A minibinder for an XRE family transcriptional regulator

The surface this binder covers is made of helices and a loop on an XRE family transcriptional regulator from Cytophagales. It mixes aromatic and aliphatic side chains with charged groups and exposed backbone. The binder has 75 residues and meets the target with its first and third helices.

The target sequence, which may be one domain of the protein, is: MQIQNRPPVKRLIDRFEAETMLVFKPSRNFYQDTGINRIRFAKLSNGEKQPTLEEANKLTTFFNRFFPASLKDLLN

The starting binder is: SPEEEEAEFMYRLLIERVMRVKSKDPRVQELKAKLKASYEKFLATEDPKEKARIFAEFMKDFAEFKAALREEAAQ

The predicted pose of the binder on its target:
């Protein structure tokens, strides 16, 4: 049985790249506004850390502009 | 706001890639024109709710554009 284990933030990044055909390379503005620094964002992306509710809200708001995204996607 | 600026920057990158696609397929050309018009409408609109609605329609049309490109490539 193959385990589907991509971290929730990584799944949203992957979907963004699939939907837009862009590489997700957020600028300093993304990190400053979300309050998530580059190091923490990397840990969220690789699943080492879990997003707080506040972080999940900010990320959901950003990605929902490009495709349907919900807090449930980040918190499960 | 900064997060809105980031999303609009990425939207600009998206439309720039669309406009660089060179194709003689009439369906692709039609969708390119539709996407360009949608982006111009987005720039001309001041109401944030209406801008969000315009972008949502753009993303639906972009999905059709991707499908048209896949069909063209499969020939």
């Amino acid at each position: 049985m193959q385990i589907q284990n991509r971290p929730p933030v990584k799944r949203l990044i992957d979907r963004f790249e699939a939907e837009t055909m862009l590489v997700f390379k957020p600028s300093r503005n993304f990190y400053q506004d979300t309050g998530i620094n580059r190091i923490r964002f990397a840990k969220l992306s690789n699943g080492e850390k879990q997003p707080t509710l506040e972080e999940a809200n900010k990320l959901t708001t950003f990605f929902n502009r490009f495709f349907p995204a919900s807090l449930k996607d980040l918190l499960n | 706001s900064p997060e809105e600026e980031e999303a609009e920057f990425m939207y600009r990158l998206l439309i720039e890639r669309v406009m660089r696609v060179k194709s003689k397929d009439p369906r692709v050309q039609e969708l390119k024109a539709k996407l360009k018009a949608s982006y111009e409408k987005f720039l001309a609109t001041e109401d944030p709710k209406e801008k969000a609605r315009i972008f949502a329609e753009f993303m639906k049309d972009f999905a059709e554009f991707k499908a048209a490109l896949r069909e063209e490539a499969a020939q």

All structures and binding outcomes here come from computational prediction, not from laboratory measurement. Each candidate is made from, and compared with, the best design so far, called the parent. Changes always refer to binder residues.

The first candidate carries P2K, at the start of helix 1, and is predicted to bind worse. The proline rests against target D33. A lysine might seem a natural partner for that acid, but the candidate has no reliable pose, so the reason for the loss is unclear. The starting design remains the parent.

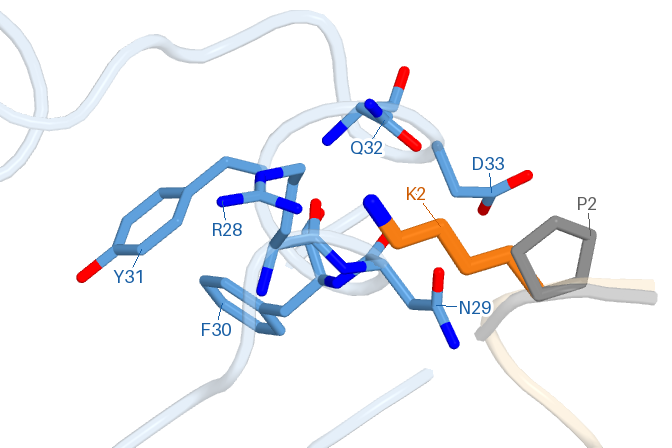
P2K near target N29, Q32 and D33, overlaid on the parent's pose, with the old side chain gray, the new one orange and the target's residues blue. Only one of the repeated predictions is pictured each time, with dashes for its possible hydrogen bonds; only those that persist from model to model count as bonds in the text.

L14A, further along helix 1, is predicted to weaken binding greatly. The leucine lies against target T20, whereas the alanine version cannot be placed on the target with confidence. A lone methyl group probably leaves too much of this space empty. The change is dropped.

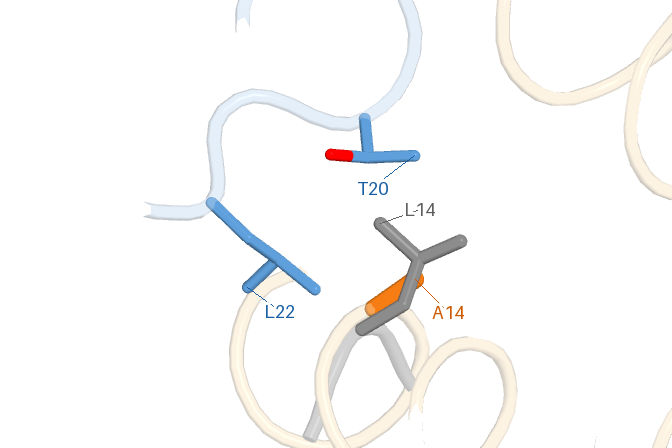
L14A beside target T20 and L22, overlaid on the parent's pose.

Together, F9R and L14I are computed to be strongly favorable. F9 has no consistent partner, while R9 hydrogen bonds to the backbone of target K25, a job suited to arginine's long reach and donor groups. I14 keeps the contact with target T20 and adds L22 and F66. Binder P2 also meets target N29, and binder E5 hydrogen bonds to it. Either change could be responsible for the gain, and both pass into the new parent.

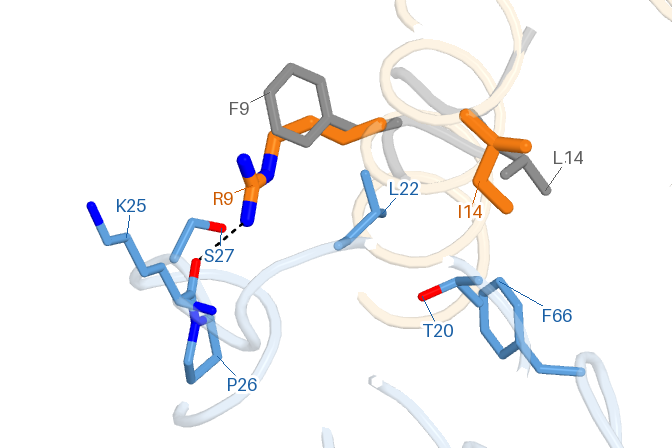
F9R and L14I with target T20, L22, K25 and F66.

With E3A, near the start of helix 1, the design ranks better. The glutamate holds its negative charge close to that of target D33. Alanine still touches D33, so relief of repulsion is the likely benefit, even though binder M59 loses contact with target F66. This candidate becomes the parent.

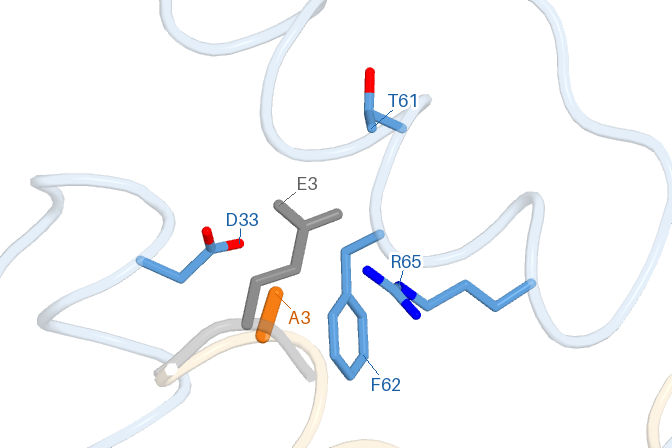
E3A with target D33, F62 and R65.

A7L, one helical turn along, ranks about level with the parent. Leucine touches target F66 just as alanine does. Elsewhere, binder P2, R9 and M59 pick up contacts with target D33, S27 and E19 respectively, while binder K66 loses its salt bridge to E19. These shifts may offset one another, and the parent keeps its alanine.

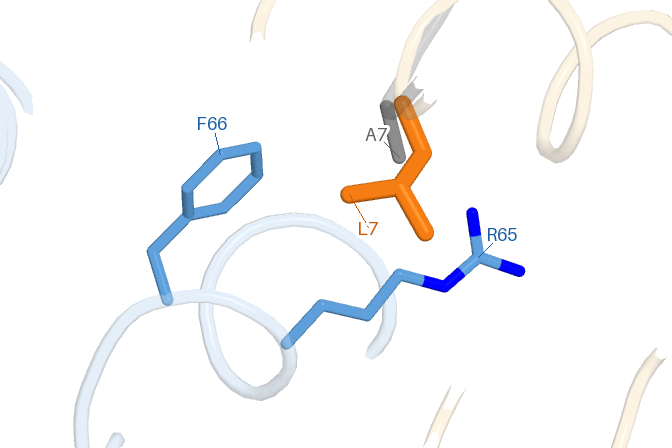
A7L beside target R65 and F66.

A7V, at the same position, is predicted to be advantageous. Valine contacts target R65 as well as F66. It branches close to the backbone, which may fill this space more snugly than either the small alanine or the longer leucine. Binder P2 and M59 again reach target D33 and E19, while binder R17 gives up packing against target M21. V7 is carried forward.

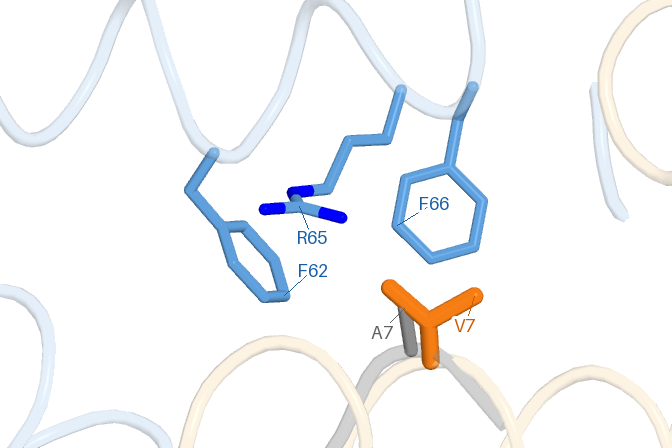
A7V among target F62, R65 and F66.

The next candidate, E6D in helix 1, is predicted to bind far worse. Glutamate hydrogen bonds to both the side chain and the backbone of target S27, and lies against target N29, F30 and F62. Aspartate keeps the side-chain bond and finds the backbone of F30, but loses the S27 backbone bond and the packing. Binder R9 also lets go of target K25, and binder P2 of target Q32 and D33. With the charge unchanged, the missing methylene suggests that reach matters here. E6 stays.

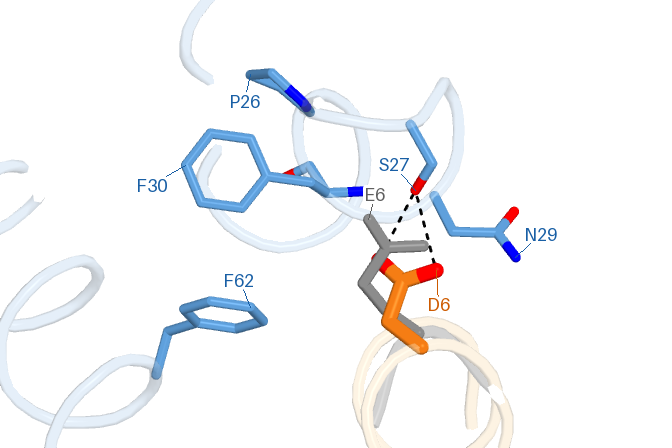
E6D with target S27, N29, F30 and F62.

Combining M10V in helix 1 with K66H in helix 3 is computed to be unfavorable. Methionine sits among target F16, F24, F62 and F66, and the shorter valine retains only F16 and F66. Binder K66 hydrogen bonds to the backbone of target A18 and E19, whereas histidine keeps only the contact with target M21. Lost packing, lost hydrogen bonds or both could explain the result, and neither change is kept.

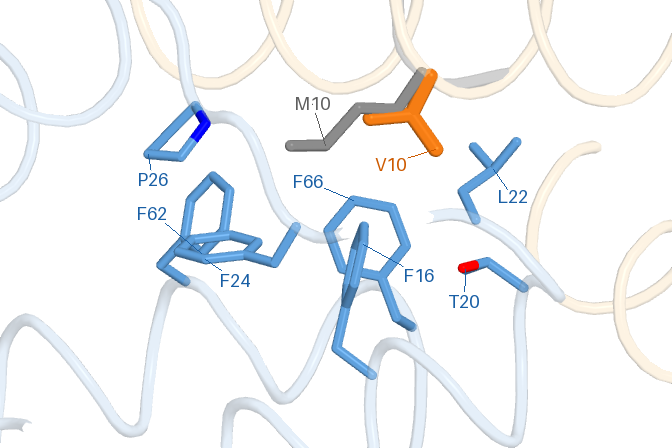
M10V with target F16, F24, F62 and F66.

R17Y, further down helix 1, is predicted to be tolerated, with no clear gain or loss. Arginine donates a hydrogen bond to the backbone of target M21, while tyrosine leans against that residue instead. Binder E4 gains a salt bridge with target R65, and binder M59 leaves target E19. One kind of contact seems able to stand in for another, and the parent is unchanged.

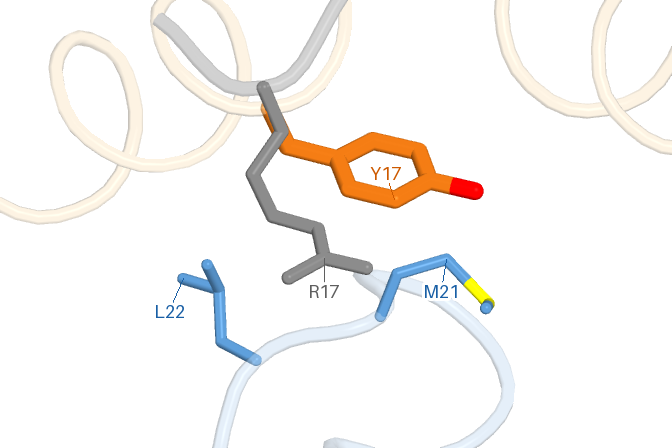
R17Y next to target M21 and L22.

E6L is predicted to be severely damaging. Leucine cannot form the glutamate's hydrogen bonds to target S27 and finds no stable contact of its own, and the binder adopts a different pose. Taken with E6D, this suggests that the position needs both a polar tip and the length to deliver it. The glutamate is retained.

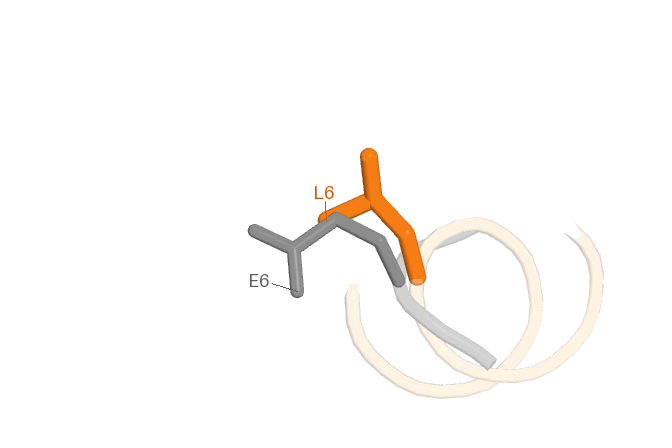
E6L, with the parent binder overlaid on the new pose and no target residue near enough to draw.

In helix 3, M59Q ranks worse than the parent. Methionine lies against target E19 and F66, and glutamine trades that packing for a hydrogen bond to the F66 backbone. Some contacts appear elsewhere, but binder R17 and K66 lose their bonds to the backbone of target M21 and A18 respectively. A nonpolar side chain seems to suit this spot better than an amide, which is costly to strip of water. M59 remains.

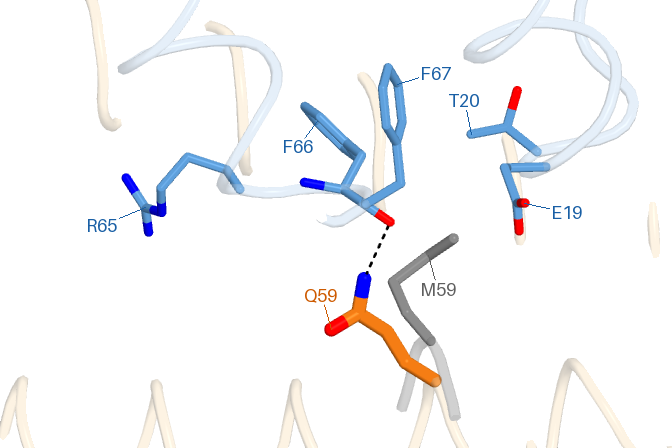
M59Q with target E19 and F66.

For M10I, predicted binding is essentially unchanged. Like valine, isoleucine touches target F16 and F66 but not F24 or F62, so methionine's wider reach appears dispensable. That hints at K66H as the source of the earlier loss, although valine is smaller than isoleucine and was never tried alone. The parent keeps M10.

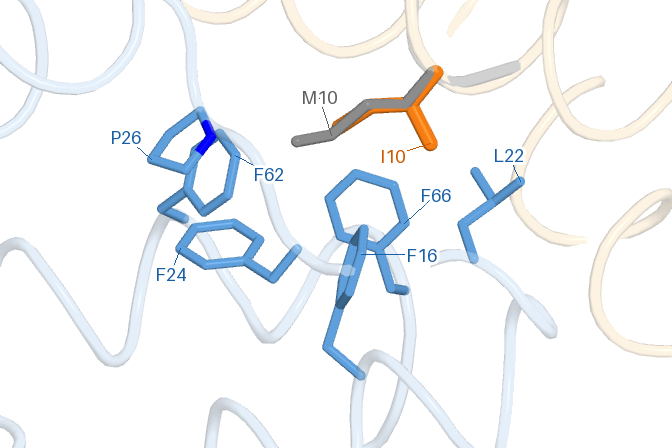
M10I among target F16, F24, F62 and F66.

The pair L13S and I14V is computed to be highly unfavorable. In the parent, L13 covers target L22, and I14 touches both T20 and L22. Both changes shrink these helix 1 side chains, serine adds polarity, and no dependable pose emerges. Loss of hydrophobic cover is a plausible cause, consistent with L14A, but it cannot be assigned to either change alone. Both are discarded.

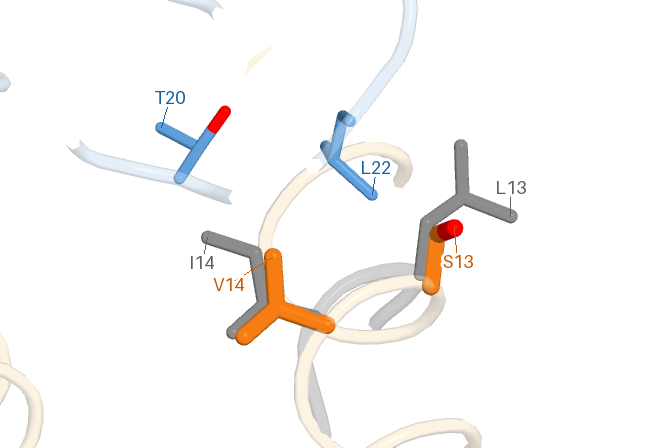
L13S and I14V by target T20 and L22, overlaid on the parent's pose.

I14M is predicted to bind about as well as the parent. Methionine preserves the contacts with target T20 and L22, while binder R17 and K66 settle against target M21 and E19. Position 14 apparently accepts different shapes, provided there is enough nonpolar bulk. With no gain, I14 stays.

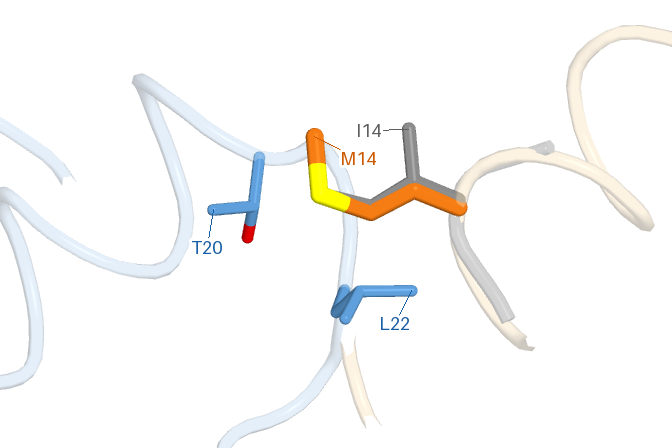
I14M against target T20 and L22.

P2A with M10F is computed to be neutral. Alanine keeps the proline's contacts with target N29 and Q32 but loses D33. Phenylalanine meets the same target aromatic rings as methionine and adds target L22. The site seems to have room for a ring, though opposing effects of the two changes could cancel. Neither is adopted.

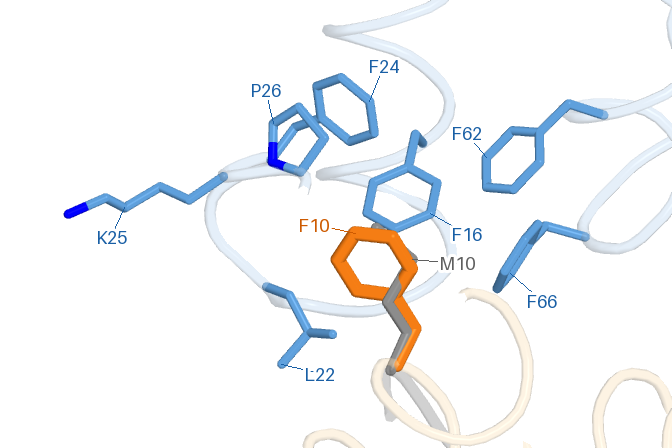
M10F with target F16, L22, F24, F62 and F66.

A candidate with E5D in helix 1 and F62L in helix 3 ranks much the same as the parent. E5 hydrogen bonds to target N29, which the shorter aspartate only grazes. Binder F62 rests on target T20 and M21, while leucine just brushes them and E19. Binder F65 comes into contact with target M21, which may compensate. The parent stands.

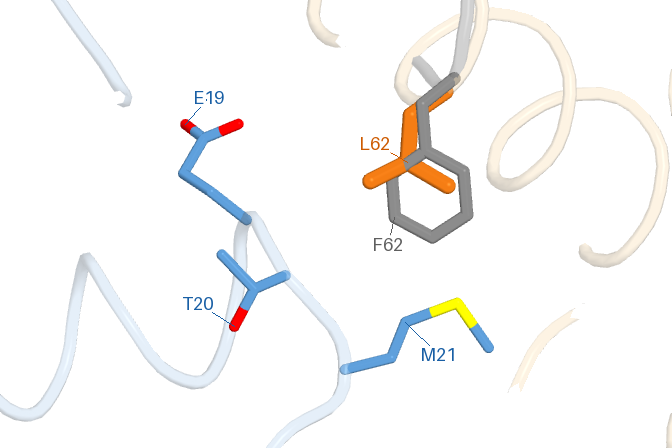
F62L near target E19, T20 and M21.

The best design overall is the one produced by A7V. It carries E3A, A7V, F9R and L14I, has a confidently modelled interface, and is predicted to bind far better than the start.

Its sequence is: SPAEEEVERMYRLIIERVMRVKSKDPRVQELKAKLKASYEKFLATEDPKEKARIFAEFMKDFAEFKAALREEAAQ

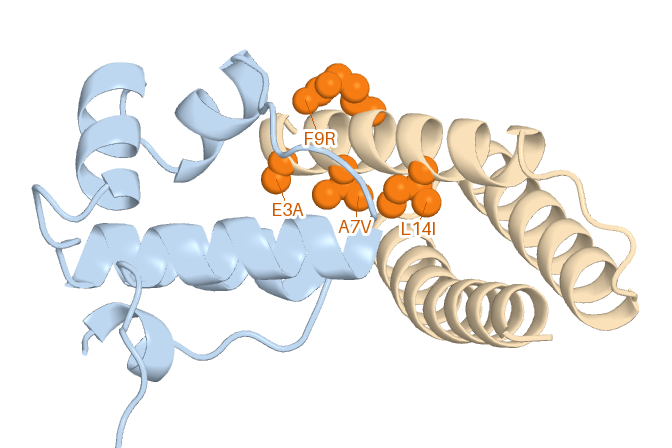
The final complex, with the target pale blue, the binder pale orange and the side chains that differ from the start as orange spheres.

The predictions favor a binder that joins hydrophobic packing to well-placed hydrogen bonds. The clearest polar preference is for glutamate at binder position 6, reaching target S27. Arginine at 9 and lysine at 66 bond to the target's backbone and are sensible to keep, although neither was changed alone. For packing, the predictions favor substantial nonpolar side chains at 13 and 14 over target T20 and L22, with the firmer evidence at 14. They also favor valine at 7 against target R65 and F66, and methionine at 59 against target E19 and F66. Position 10 accepts several hydrophobic shapes among the target's aromatic rings, and positions 5, 17 and 62 show some latitude.

Near target D33, the predictions favor alanine over an acid at binder position 3, yet disfavor lysine at 2. The other things they suggest avoiding are a shorter or nonpolar residue at 6, a polar amide at 59, and small side chains across 13 and 14.